Engineer: The target is a bacterial glucose/sorbosone dehydrogenase domain-containing protein.

Target sequence: MLAKQNAPDESIVGSVAYSFGIAPRITGFIFLTNMGKLYKLENKNPRTLGEKIEPAGQIADKNNFITFTRTTYGDDISQFFIAVTRTGEVFTSPDLNTWTAKDSVPIKK

Starting minibinder: DNEEKLDYEKVFDAAFDLMKYLGSFTEDSVETIINTIGSSMLHDLSKSEVRKVFKSMEPRFKDNPDLYKVYKRTFKRFEKYMDNQ

Predicted complex (target, then binder):
Amino acid sequence: MLAKQNAPDESIVGSVAYSFGIAPRITGFIFLTNMGKLYKLENKNPRTLGEKIEPAGQIADKNNFITFTRTTYGDDISQFFIAVTRTGEVFTSPDLNTWTAKDSVPIKK
Amino acid sequence: DNEEKLDYEKVFDAAFDLMKYLGSFTEDSVETIINTIGSSMLHDLSKSEVRKVFKSMEPRFKDNPDLYKVYKRTFKRFEKYMDNQ
Repeated sequence: MLAKQNAPDESIVGSVAYSFGIAPRITGFIFLTNMGKLYKLENKNPRTLGEKIEPAGQIADKNNFITFTRTTYGDDISQFFIAVTRTGEVFTSPDLNTWTAKDSVPIKK
Repeated sequence: DNEEKLDYEKVFDAAFDLMKYLGSFTEDSVETIINTIGSSMLHDLSKSEVRKVFKSMEPRFKDNPDLYKVYKRTFKRFEKYMDNQ
């Protein structure tokens, strides 16, 4: 997976911790690149975090992502992940697997 | 031995490996990583524990003094943020 590769137009633009479930709680850390690609390091063993970053999909085929955040509500049960592009396109996901484009960025009106 | 907490030294190591894989070892990427991983550490760890993690990473930069300077500078800014919260 971490084979040497030179991709000069791709860089990390954000990262967040994630936590799903309650006893056992599945935890990890996920990184977003400007190209919309996700890479995660997930805790797969109760005593050790996973040793390898693994690909975790792509939000959209774009090259202008600039932010990546996690928003939680109440008792940390409700959470959403948000990624935004330089042009104001917004993508959200409750689970980091399924991403929904939101078209309600307000400045167009 | 809290198995629900992330091993943040490994998280930092993974972030730096990813930057190496992407070929994009930049000051902005290092600052992004410190700020975002640091914020996540504050959810799990005390301020003292956060400082210990950041200090434990310093030897990894011995062979890259420019990156080391960025790391230390960004850590000091994050430490100020942490102390003001």

Analyst: All structures and outcomes here are computed predictions, not measurements.

Engineer: The first mutant combines Glu3→Gln, Met19→Leu and Leu22→Phe in binder helix 1. The original residues touch target Pro46, Ile12, and Glu10 and Ser11, respectively. What happens?

Analyst: Predicted binding falls sharply. Gln3 moves to target Arg47, Leu19 keeps Ile12, and Phe22 trades Ser11 for Ile12, Thr33 and Tyr39. Binder Glu4 loses its salt bridge to target Arg25. No single mutation can be blamed.

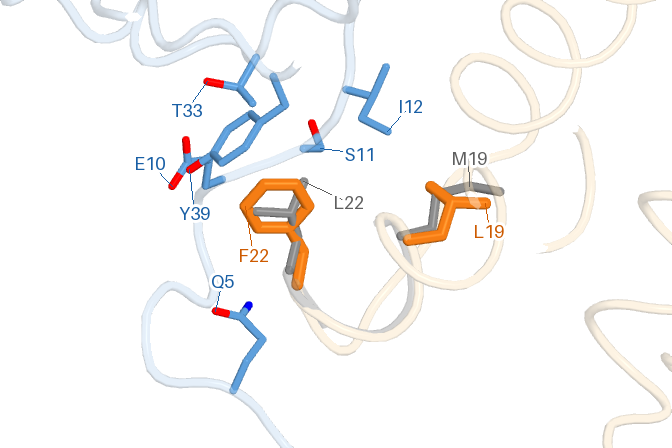
Leu22→Phe and Met19→Leu near target Glu10, Ile12, Thr33 and Tyr39, with old side chains gray, new ones orange and target residues blue. The close-ups each come from a single predicted structure, whose polar contacts are dashed; the text counts only contacts that most of the models share.

Engineer: What about Leu22→His alone, at that contact with target Glu10 and Ser11?

Analyst: It ranks far lower, with no reliable placement on the target. A polar ring probably substitutes poorly for leucine's branched hydrocarbon.

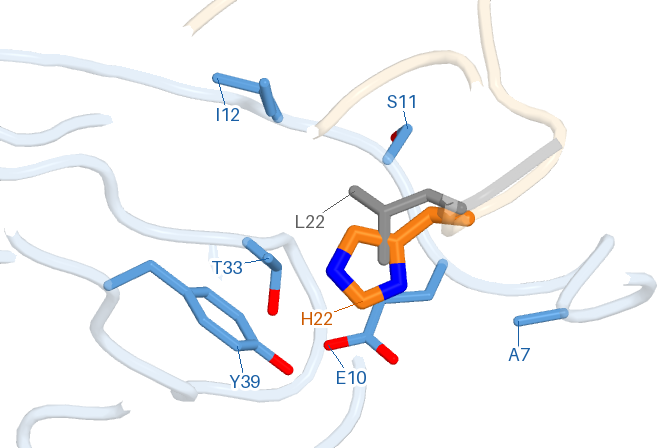
Leu22→His with target Glu10, Ser11, Ile12 and Tyr39.

Engineer: Ala15 in helix 1 rests against target Phe31. How does Ala15→Met fare?

Analyst: It brings a large predicted loss and an uncertain binding position. There may be room for little more than a methyl group there.

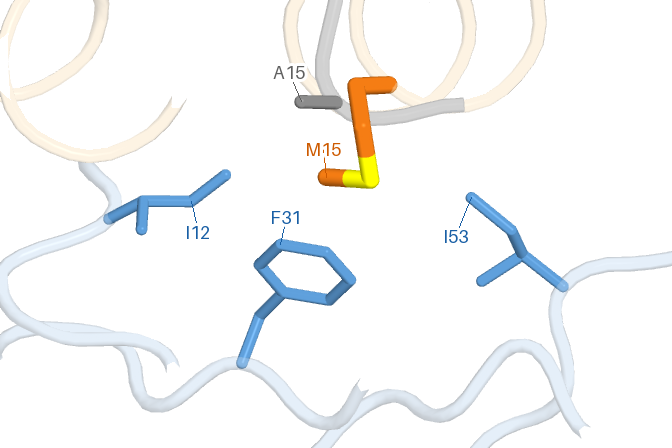
Ala15→Met with target Ile12, Phe31 and Ile53.

Engineer: And Tyr21→Gly? This helix 1 tyrosine lies against target Leu2, Ala3 and Gln5, hydrogen-bonding to Gln5.

Analyst: Computed binding goes down. Gly21 makes no lasting contact, and binder Glu3 leaves target Pro46. The missing ring probably matters, and glycine may also loosen the helix.

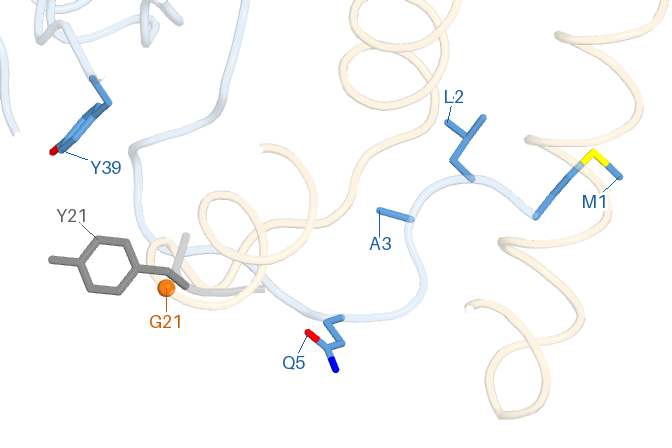
Tyr21→Gly with target Leu2, Ala3 and Gln5.

Engineer: Next, Tyr21→Arg comes with Thr36→Trp and Ile37→Leu. In helix 2, Thr36 hydrogen-bonds to target Ser15 and Ile37 touches target Phe29.

Analyst: The mutant underperforms badly in silico, and its docking is unclear. Tryptophan removes a hydroxyl and adds bulk beside a target strand, but the other mutations could also be responsible.

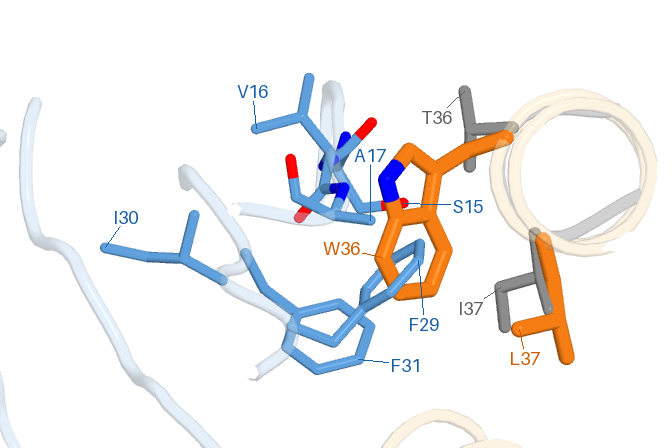
Thr36→Trp and Ile37→Leu, overlaid on the earlier pose, with target Ser15, Val16 and Phe29.

Engineer: Ser40 in helix 2 also touches target Phe29. What does Ser40→Phe do?

Analyst: Predicted binding is reduced. Phe40 adds target Ala17, but binder Glu3 and Glu4 lose their partners, including the Arg25 salt bridge. The rigid ring may nudge the binder out of position.

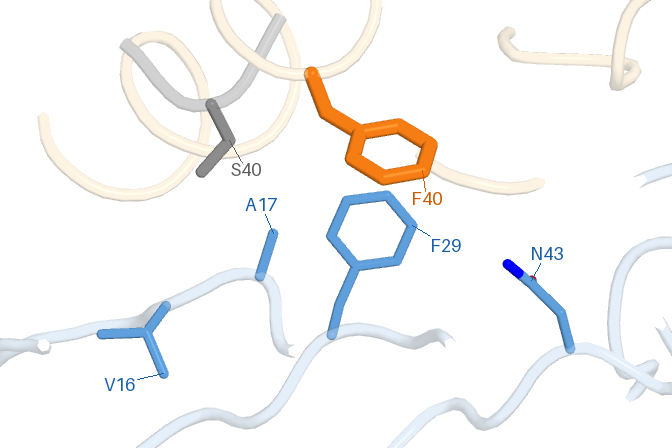
Ser40→Phe with target Ala17 and Phe29.

Engineer: What about Ser29→Pro, Ser56→Ala and Tyr68→His together? Ser29 in helix 2 grazes target Ser11 and Ile12, while the others, in helices 3 and 4, make no regular contact.

Analyst: This outperforms the start in silico and becomes the current lead, with all three carried forward. Pro29 still only grazes the target, and binder Glu3 and Ile33 lose target Pro46 and Phe31, respectively. The contacts don't explain the gain, and no mutation can be credited individually.

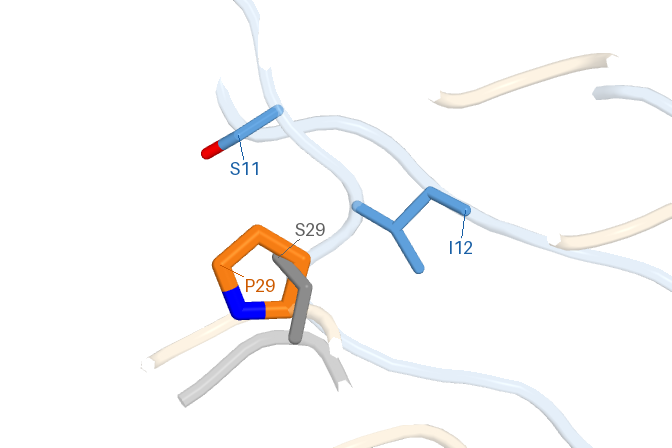
Ser29→Pro with target Ser11 and Ile12.

Engineer: Now that lead takes Leu6→Tyr, Ala15→Tyr and Thr36→Ile. Leu6 in helix 1 touches target Thr27 and Gly28, Ala15 meets Phe31, and Thr36 bonds to Ser15.

Analyst: Computed binding drops steeply, with no dependable pose. Crowding at position 15 would fit the methionine result, though the other mutations may contribute.

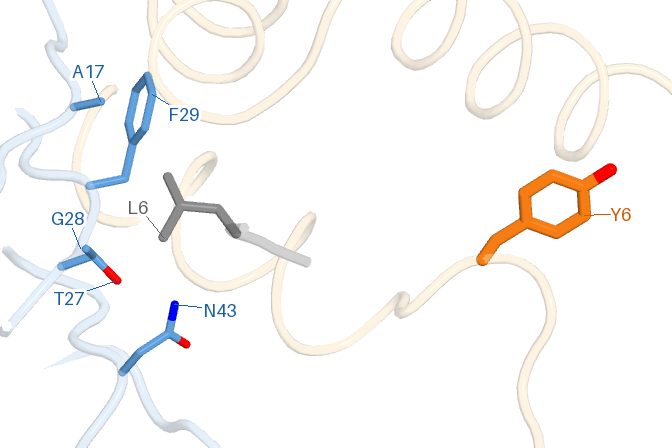
Leu6→Tyr, overlaid on the earlier pose, with target Thr27, Gly28 and Phe29.

Engineer: Thr32 in helix 2 sits against target Val13. How does Thr32→Ile compare?

Analyst: It ranks lower than the current lead. Ile32 spreads along target Ile12 through Ser15, but the binder shifts, separating its Met19 from Ile12 and its Leu22 from Ser11. The wider local contact apparently doesn't repay that rearrangement.

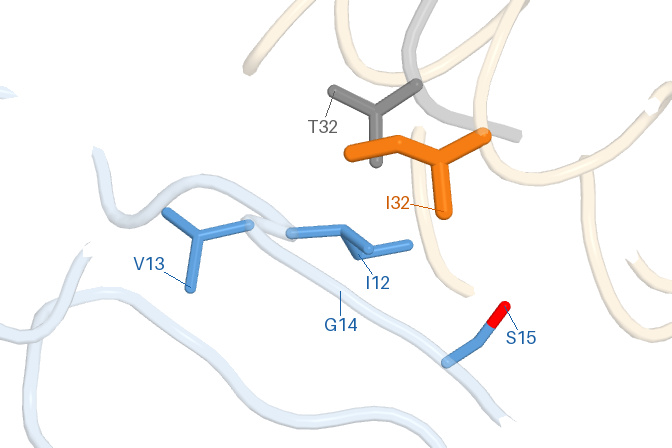
Thr32→Ile with target Ile12, Val13, Gly14 and Ser15.

Engineer: And Leu18→Val? This helix 1 leucine nestles among target Ile12, Phe31, Tyr39 and Ile53.

Analyst: The predicted loss is large, and no clear binding mode emerges. Valine is probably too short to fill this hydrophobic patch, and it also favors helices less.

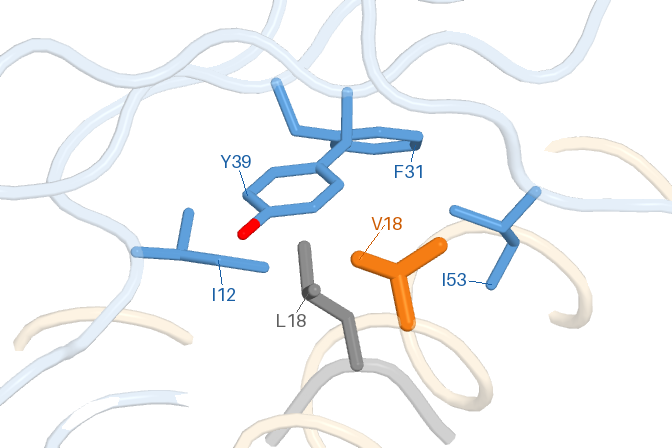
Leu18→Val with target Ile12, Phe31, Tyr39 and Ile53.

Engineer: Suppose Leu18→Gln at that patch joins Leu22→Arg and Thr32→Met, whose original residues touch target Glu10 and Ser11, and Val13, respectively.

Analyst: That ranks far lower, without a trustworthy pose. Polar groups replacing both leucines plausibly disrupt hydrophobic packing, although the effects can't be separated.

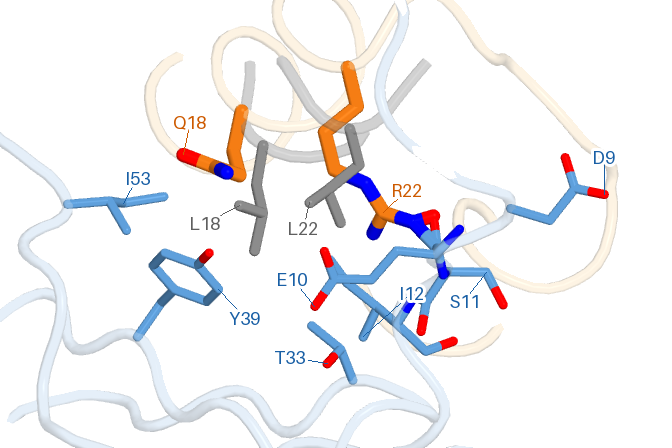
Leu22→Arg and Leu18→Gln with target Glu10, Ile12, Tyr39 and Ile53.

Engineer: What does Leu6→Val alone do at the contact with target Thr27 and Gly28?

Analyst: Predicted binding is greatly reduced, and the placement becomes uncertain. Leucine's reach or its helix preference may be needed here.

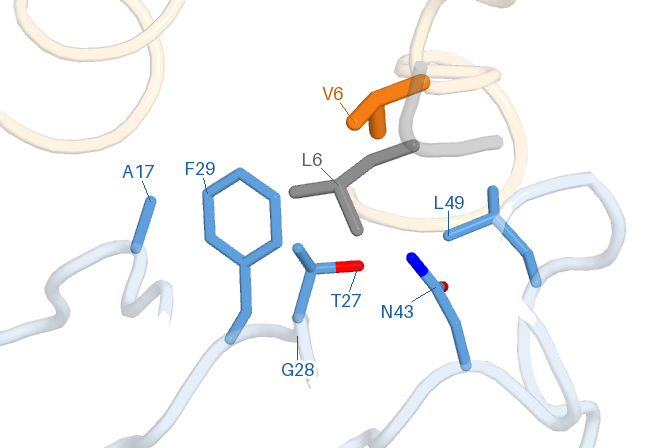
Leu6→Val with target Thr27, Gly28 and Phe29.

Engineer: How about Ser40→Glu, beside target Phe29?

Analyst: Predicted binding is essentially unchanged, so serine stays. Glu40 adds target Val16, a hydrogen bond to Ala17's backbone and a salt bridge to Arg70, while binder Thr36 loses packing against Ser15. Flexible glutamate seems easier to accommodate than phenylalanine, but the cost of shedding water may cancel its new bonds.

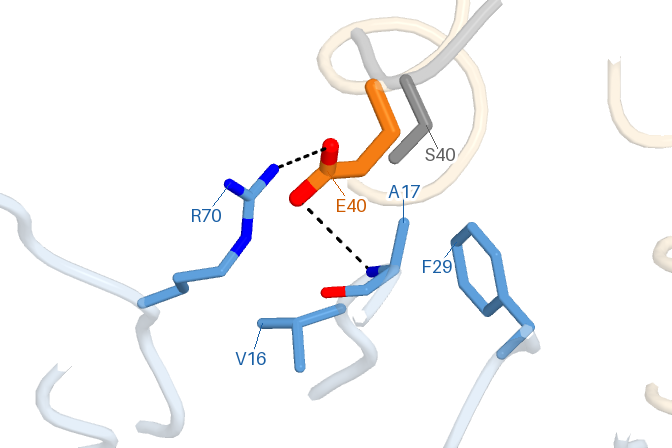
Ser40→Glu with target Val16, Ala17, Phe29 and Arg70.

Engineer: Consider Leu6→Lys, Val11→Ile and Leu22→Ala. Val11 in helix 1 touches target Phe29 and Leu41, while the leucines meet Thr27 and Gly28, and Glu10 and Ser11, respectively.

Analyst: Computed binding goes down heavily, and the binder finds no convincing position. Both leucine sites already look sensitive, so this says little about Ile11.

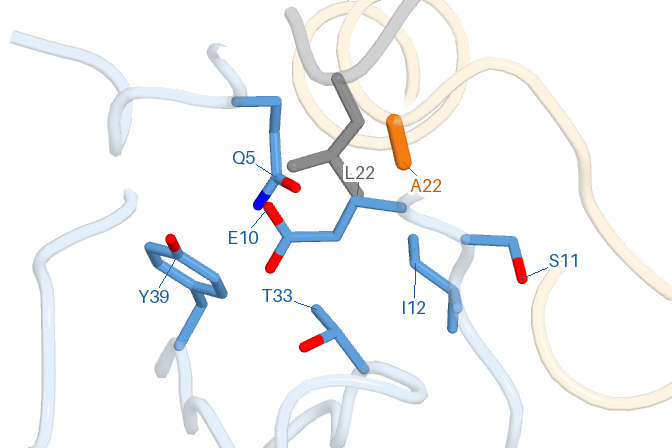
Leu22→Ala with target Glu10, Ser11, Ile12 and Tyr39.

Engineer: Asp7 in helix 1 has no consistent target contact. What comes of Asp7→Gln?

Analyst: Predicted binding is improved, making this the current lead. Gln7 hydrogen-bonds to the backbone of target Arg47 and Leu49 and leans on Leu49. Its longer, neutral side chain can both donate and accept hydrogen bonds, which probably suits that loop. The binder shifts: its Tyr8 and Val11 reach Leu49, and its Lys10 forms a salt bridge with target Glu51. Binder Met19, Leu22 and Ser24 give up some contact with target Glu10 through Ile12.

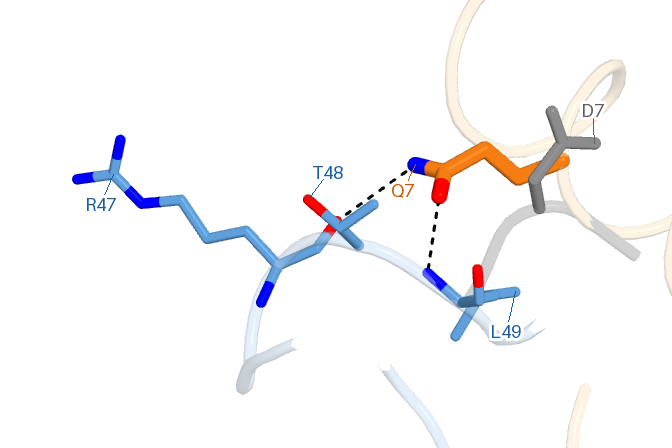
Asp7→Gln, with the old binder overlaid on the new pose, beside target Arg47, Thr48 and Leu49.

Engineer: On that lead, what about Val11→Ala, Thr32→Ile and Ile33→Val? Val11 now touches target Phe29, Leu41 and Leu49. In helix 2, Thr32 touches Ile12, Gly14 and Ser15, and Ile33 touches Ile12.

Analyst: It ranks about level, so none is kept. Ala11 only brushes target Leu41 and Leu49, Ile32 trades Ser15 for Val13, and Val33 moves to Phe31. Binder Gln7 loses its bond to Arg47. Gains and losses may offset each other.

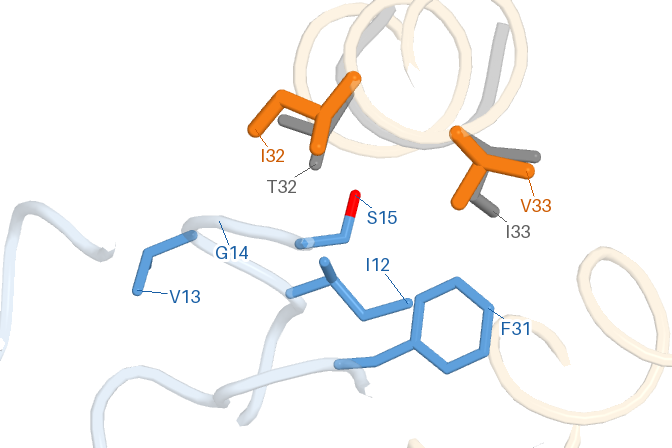
Thr32→Ile and Ile33→Val with target Ile12, Val13, Gly14 and Phe31.

Engineer: And Met19→Phe? The methionine now only skims target Ile12.

Analyst: It underperforms by a wide margin in silico. Phe19 touches Ile12 just as lightly, while binder Leu22 loses target Tyr39 and binder Thr36 loses its bond to Ser15's backbone. The ring may disturb how the binder's helices sit together.

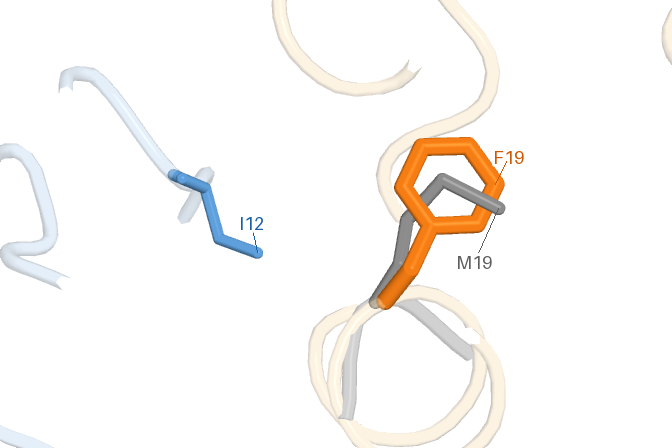
Met19→Phe with target Ile12.

Engineer: Which design is best overall?

Analyst: The one carrying Asp7→Gln, Ser29→Pro, Ser56→Ala and Tyr68→His. It ranks far higher than the start, with a confidently predicted interface.

Final sequence: DNEEKLQYEKVFDAAFDLMKYLGSFTEDPVETIINTIGSSMLHDLSKSEVRKVFKAMEPRFKDNPDLHKVYKRTFKRFEKYMDNQ

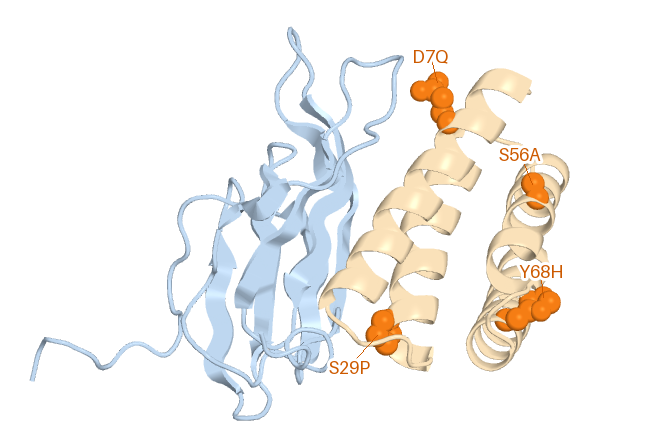
The whole final complex, with the target pale blue, the binder pale orange and side chains that differ from the start as orange spheres.

Engineer: What does this target want from a binder?

Analyst: The predictions favor closely fitted hydrophobic side chains on helix 1: Leu18 against target Ile12, Phe31, Tyr39 and Ile53, Leu22 beside Ile12 and Tyr39, and small Ala15 against Phe31. Binder Val11 and Ala14 cover target Leu41. Helix 2 adds Thr32 and Ile33 at target Ile12, Ile37 and Ser40 at Phe29, and Thr36's hydroxyl at Ser15. At the edge, the predictions favor Gln7's amide bonding to the Arg47 and Leu49 backbone, accompanied by Lys10 pairing with target Glu51.

They disfavor bulk at binder position 15, phenylalanine at 19 or 40, shortening Leu18 and a polar ring at 22. Leu6 and Tyr21 look worth keeping, although neither is a main contact in the final pose. Extra contacts at one residue can come with losses elsewhere, so each mutation is best judged across the whole interface.